Substitutions in a nanobody designed against NikR

The target was the C-terminal nickel-binding domain of an alphaproteobacterial NikR transcription factor.

Target sequence: MVAERGLPSRSQMIAELIRHELAEHSGERPDAMLAGTITLIYRAESGRVRHALAQTQLGYVKEVISAQNVFLEDDQAMEVLLVQGPAERLQQLCDALRKVRGVQQIKLVTTTALLPPLHFHGDDAPFDGESTPP

Starting nanobody: EVQLLESGGGLVQPGGSLRLSCAASGRPISLYGMAWFRQAPGKERELVSEIYIDGSAYYADSVKGRFTISRDNSKNTLYLQMNSLKPEDTAVYYCNAEQASDDKVLDYWGQGTLVTVSS

Modelled complex:
């Protein structure tokens, strides 16, 4: 038998509003792990801005997963960073990039949907040597 | 938001020196890209110098070797040391703080300080 499709009750609606509010605030905790993108537009006529953007990113090697760069018309460029890390670190990176002179637009968009865990080939146990600790 | 107040302008003879200061309040200057501009009478405002996050600087060709930009984040102040001044350096000098947003550049300007280089 097909169950009747009901409208949400008042308590279901209230619970959904609370869950929505909690989801919106989960990314505000400094230690919350987030994934996302930073998209920026910058002046590209001299290469100086791109160099400064790269220097800034060196402080965030663990958070920046990848970057794409596309040259646009009118001596502009777009860079899109795929990022993951603590919410505070991602905001700090965005803030550091926005103060680079020549950046014209910048937006951080985050989600709690994290990137999958990585496997790497180095999970073999070390060779058992004959060293004896004291 | 951030407010900028320039000082240190005045009348100086050719070959003289001045040090301009830009005191910031409301927000730390470490949040912004900082620069000096100038505008001579009847001319458009021009970039004089800007300072980058690694401490290096850009200088317009007309001032290179004579002017030095610096900042002191602990005093929340940007400086422009101007040496070997020429009559061509006569202008109102402006401090500028720049920050990108989602869809535009946010600019903050001081009121300017007048530098006159004249005998």
């Amino acid at each position: 038998m097909v169950a009747e499709r009901g409208l949400p009750s008042r308590s279901q609606m209230i619970a959904e509003l609370i869950r929505h509010e909690l989801a919106e605030h989960s990314g505000e905790r400094p230690d919350a792990m987030l994934a996302g993108t930073i998209t920026l537009i910058y002046r590209a006529e001299s290469g100086r801005v791109r160099h400064a953007l790269a220097q800034t990113q060196l402080g965030y090697v663990k958070e920046v997963i990848s970057a794409q760069n596309v040259f646009l018309e009118d001596d502009q460029a777009m860079e899109v960073l795929l990022v993951q890390g603590p919410a505070e670190r991602l905001q700090q990176l965005c803030d550091a990039l926005r103060k680079v002179r020549g950046v014209q637009q910048i937006k951080l968009v985050t989600t709690t949907a994290l990137l999958p865990p990585l496997h790497f080939h180095g999970d073999d146990a070390p060779f058992d040597g004959e060293s004896t600790p004291p | 938001e951030v407010q900028l107040l320039e000082s240190g302008g005045g009348l100086v003879q050719p070959g003289g020196s001045l040090r301009l200061s830009c005191a910031a309040s409301g927000r730390p200057i470490s949040l912004y890209g900082m620069a000096w501009f100038r505008q001579a009478p009847g001319k458009e405002r021009e970039l004089v110098s800007e300072i980058y996050i690694d401490g290096s600087a850009y200088y317009a060709d007309s001032v290179k070797g004579r002017f030095t930009i610096s900042r002191d984040n602990s005093k929340n102040t940007l400086y422009l040391q101007m040496n070997s001044l020429k009559p061509e350096d006569t202008a109102v000098y402006y401090c500028n703080a720049e920050q990108a947003s989602d869809d535009k550049v946010l600019d903050y300007w001081g009121q300017g300080t007048l530098v006159t280089v004249s005998s």

The target's site comprised helical R48, A96, R98 and K99, loop residues V100, R101 and V103, and the strand from Q104 to K107. All structures and binding outcomes here were computed, not measured. Numbering is sequential along each chain, with no antibody scheme, and residues belong to the binder unless assigned to the target. Each design modified the incumbent, the best design up to that point.

1. Following S30N and G33Y in CDR1, the predicted complex was far less stable, and no reliable pose emerged. The backbone of S30 had hydrogen-bonded to target K99, and that of G33 to target K99 and R101. Tyrosine may have crowded this close approach, although the substitutions were not separated.

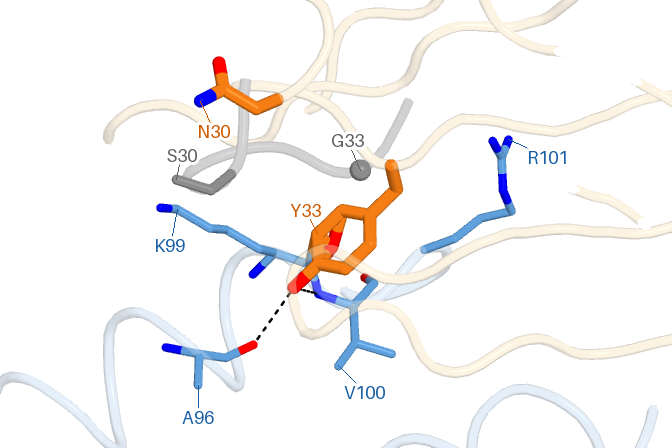
S30N and G33Y near target K99 and R101, with old side chains gray, new ones orange and target residues blue. Here and below, any dashes link polar atoms that lie close in one sampled model; the description keeps to bonds found in a majority of the models.

2. With E98I and D102E in CDR3, the nanobody was predicted to bind better and became the incumbent. I98 still lay against target R101 but gave up the glutamate's salt bridge to it and hydrogen bond to target G102. E102 kept contact with target K107 and added a backbone hydrogen bond to target I106. Elsewhere, G33 lost its bond to target K99, and A35 its packing against target R101. Neither substitution could be credited alone.

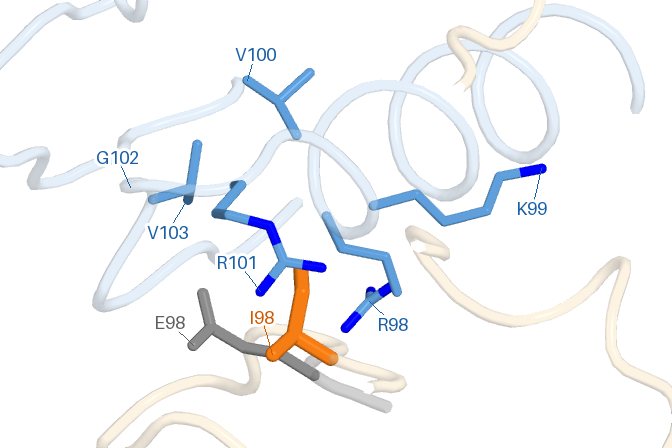
E98I beside target K99, R101 and G102.

3. When E102G and V105A were made, the incumbent remained much the better predicted binder. The variant had no dependable pose. Trimming these CDR3 side chains removed surface that had met target K107 and Q104, and glycine may also have loosened the loop.

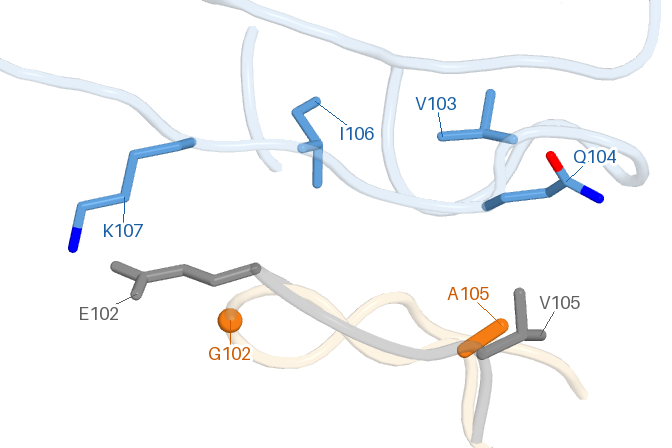
E102G and V105A near target Q104, I106 and K107.

4. For V105S, the computed verdict was essentially no change, and the incumbent stayed. Packing against target Q104 gave way to a backbone hydrogen bond with the same residue, suggesting that valine was dispensable.

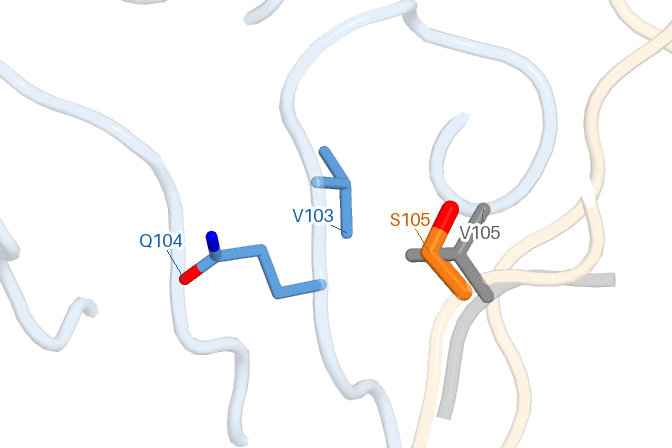
V105S beside target V103 and Q104.

5. The S101T and K104G variant, altered in CDR3, was predicted to bind more tightly and became the incumbent. T101 retained the backbone hydrogen bond to target I106, while position 104 only grazed target Q104 and Q105, before and after. A salt bridge between E50 and target R48 was lost. These contacts did not explain the gain, though removing a lysine near a basic surface may have helped.

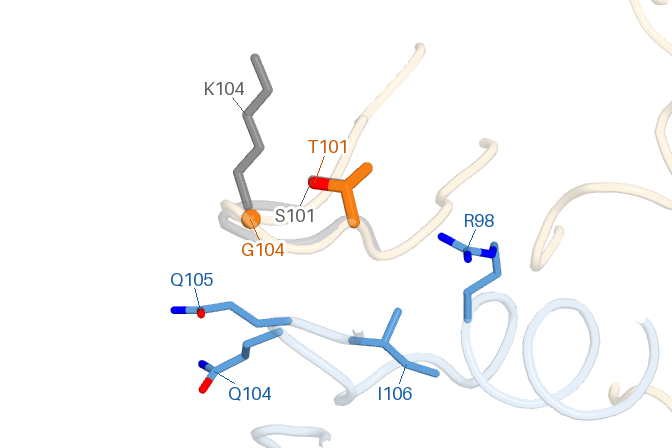
S101T and K104G near target Q104, Q105 and I106.

6. Following S30E and T101Y, the modelled complex was far less stable. Both positions kept their backbone hydrogen bonds, to target K99 and I106 respectively. The tyrosine also reached target R19, packing and hydrogen-bonding there, but the pose shifted. Its bulk may have displaced the nanobody, though S30E could have contributed.

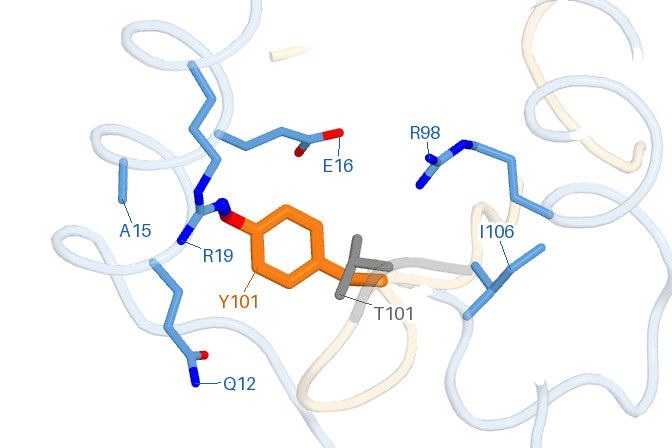
T101Y near target R19 and I106, with the old binder laid onto the new pose.

7. With Y32W in CDR1 and E102R, predicted binding was much worse, and the nanobody could not be placed with confidence. Y32 had scarcely met target K99, whereas E102 by then formed a salt bridge with target K107. Repulsion between arginine and that lysine was a plausible cause, but the larger tryptophan was not excluded.

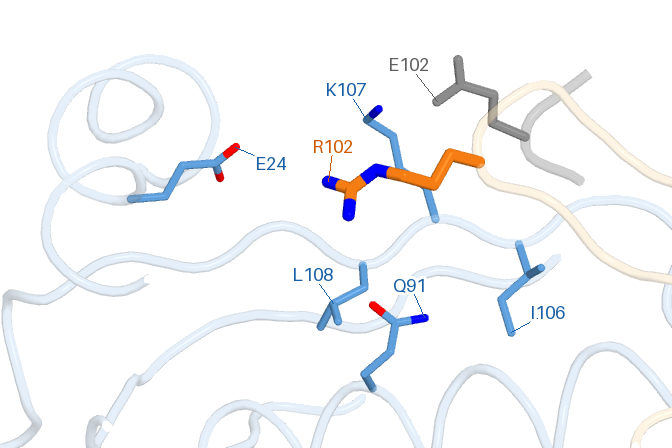
E102R near target I106 and K107, laid onto the earlier pose.

8. Q99L, in CDR3, matched the incumbent as a predicted binder and was not retained. Leucine rested against target R98 as glutamine had, so the amide appeared unnecessary. The bridge from E50 to target R48 returned without evident benefit.

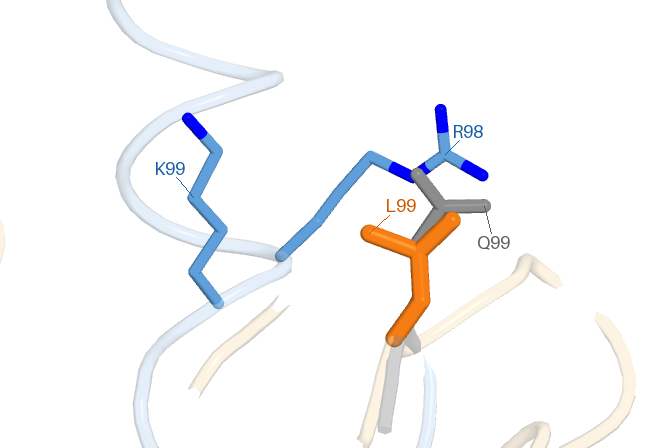
Q99L beside target R98 and K99.

9. For I53D in CDR2, the computed verdict was improvement, and this design became the incumbent. Isoleucine had simply packed against target K99, whereas aspartate formed a salt bridge with it. E50 also regained its bridge to target R48. Since that had brought no gain in design 8, the new charge pair was the likelier cause.

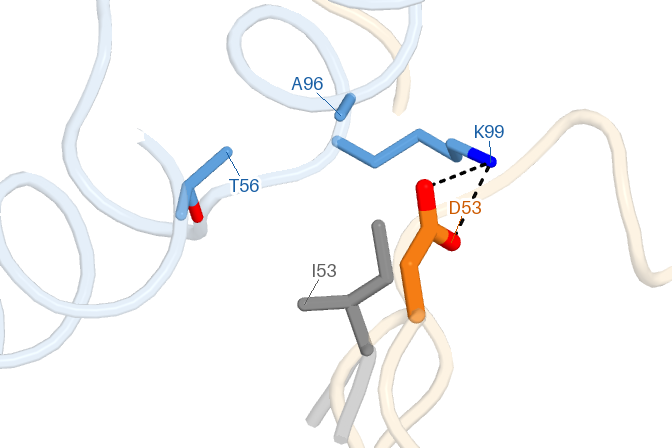
I53D near target A96 and K99.

10. The Y32F variant was predicted to bind about as tightly as the incumbent, which was kept. Either ring made only marginal contact with target K99, so the hydroxyl seemed to contribute little.

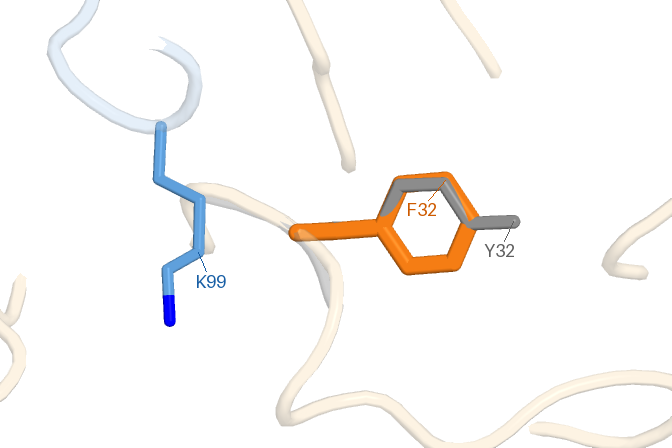
Y32F beside target K99, with the old binder laid onto the new pose.

11. Following D53E and V105F, the predicted complex was less stable. E53 still paired with target K99, F105 still lay against target Q104, and A100 gained contact with target Q105. However, G33 lost its hydrogen bond to target R101, and the bridges from E50 to target R48 and E102 to target K107 disappeared. Either larger side chain may have disturbed the fit.

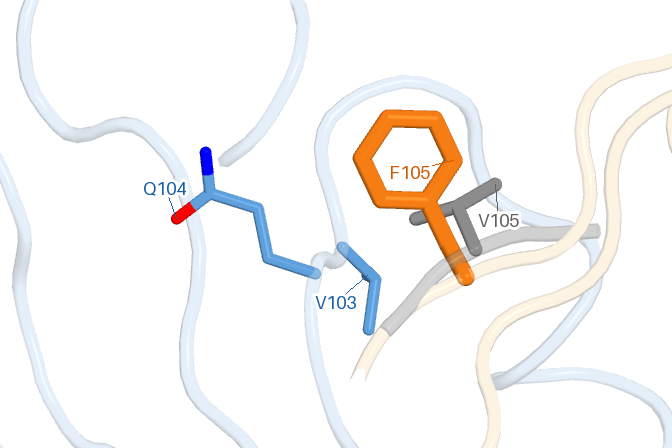
V105F beside target V103 and Q104.

12. With E50L in CDR2 and V105S, predicted binding was far worse, with no trustworthy pose. E50 had formed salt bridges with target R48 and R101, which leucine could not replace. Because V105S had been neutral on an earlier incumbent, losing the acid was the probable cause.

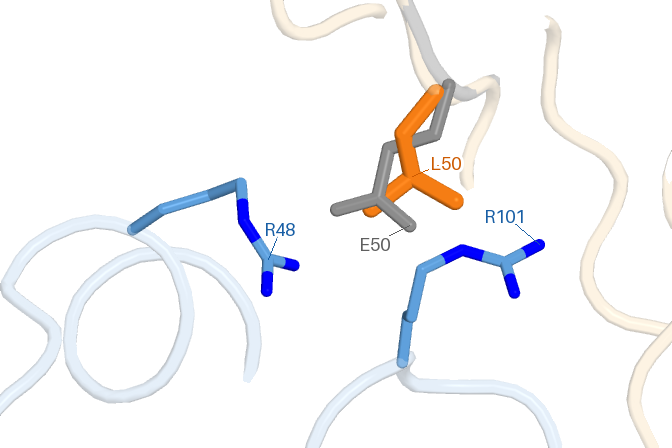
E50L near target R48 and R101, laid onto the earlier pose.

13. When E50Q and A100Q were made, the incumbent remained far superior in predicted binding. The variant again lacked a reliable pose. Glutamine preserved the size of E50 but not its charge. In CDR3, A100 had hydrogen-bonded to target R98 through its backbone and nestled against target R98 and V103, probably leaving little room. Either change could have been responsible.

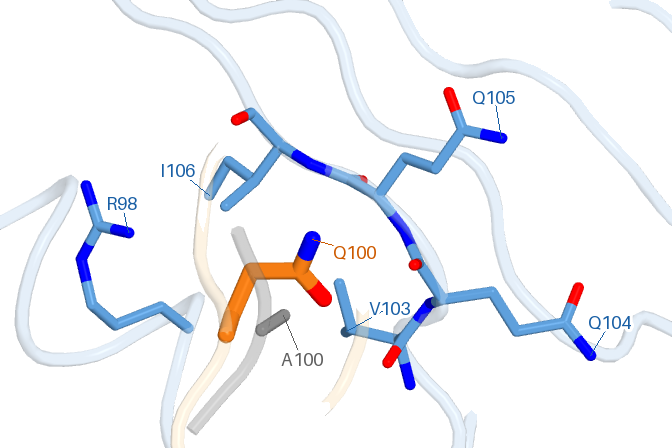
A100Q near target R98 and V103, laid onto the earlier pose.

14. For G33S, the computed verdict was impairment. Serine kept the backbone hydrogen bond to target R101 and added a side-chain bond to it, but I98 lost its packing against target K99. Even a small side chain seemed to disturb its surroundings.

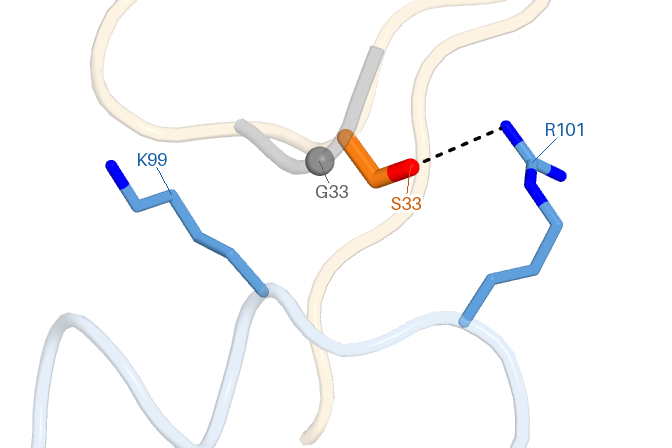
G33S beside target K99 and R101.

15. The G33Y variant was predicted to bind far less tightly, and no credible pose was found. The ring probably could not fit where the glycine backbone had met target R101. This substitution alone could therefore account for design 1, leaving the effect of S30N unknown.

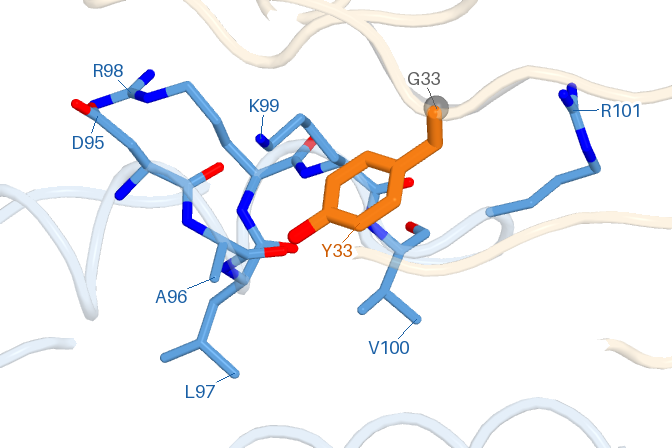
G33Y near target K99 and R101, laid onto the earlier pose.

16. Following G33A and I98A, the modelled complex was less stable. A33 retained the backbone bond to target R101 and touched both it and target K99. A98, however, only brushed target R98 and R101, giving up isoleucine's packing against target K99 and R101. Lost packing, crowding at position 33, or both could explain the decline.

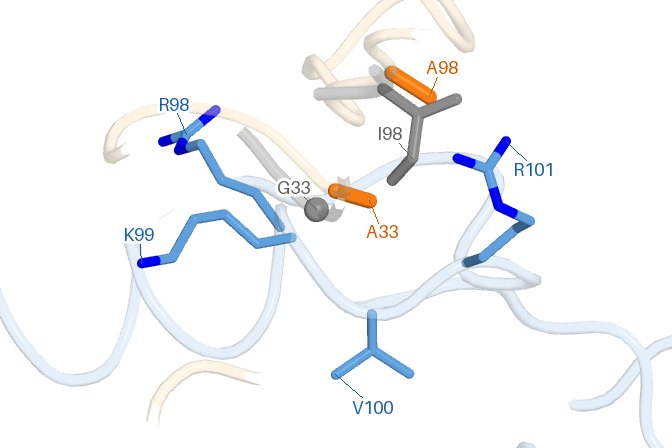
G33A and I98A near target R98, K99 and R101.

17. With A35W in CDR1 and D103S in CDR3, predicted binding was much worse. Tryptophan pressed against target R101, which alanine had hardly reached, while position 103 remained at the fringe of target Q105. The pose shifted, G33 lost its bond to target R101, and I98 left target K99. The bulky ring was the likelier cause, though it was not tested alone.

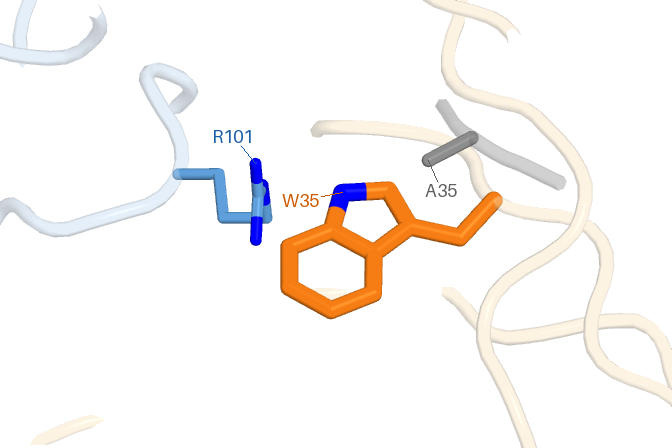
A35W beside target R101.

Design 9 was the best overall, carrying I53D, E98I, S101T, D102E and K104G. Its modelled interface was confident, and its predicted binding was far better than that of the starting nanobody.

Final sequence: EVQLLESGGGLVQPGGSLRLSCAASGRPISLYGMAWFRQAPGKERELVSEIYDDGSAYYADSVKGRFTISRDNSKNTLYLQMNSLKPEDTAVYYCNAIQATEDGVLDYWGQGTLVTVSS

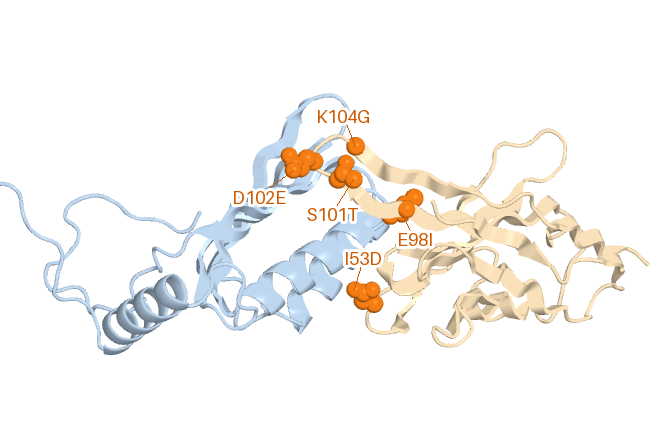
The final complex, with the target pale blue, the binder pale orange and side chains that differ from the start as orange spheres.

The predictions favored acids placed opposite the target's basic residues: E50 at target R48 and R101, D53 at target K99, and E102 at target K107. Among these, only D53 was introduced alone. Target R101 was also held by the G33 backbone, a hydrogen bond from N96, and packing from F37 and I98, while Y58 lay against target R48. Hydrophobic I98 appeared to suit the aliphatic stems of target K99 and R101, so not every position facing a charge needed an acid.

Backbone hydrogen bonds completed the interface, from S30 to target K99, A100 to target R98, and T101 and E102 to target I106. The predictions favored glycine at 33 and, less conclusively, small residues at 35, 100 and 101. They tolerated phenylalanine at 32, leucine at 99 and serine at 105. They disfavored designs that removed the acid at 50 or 102, or added bulk near target R101, even when that bulk made new contacts.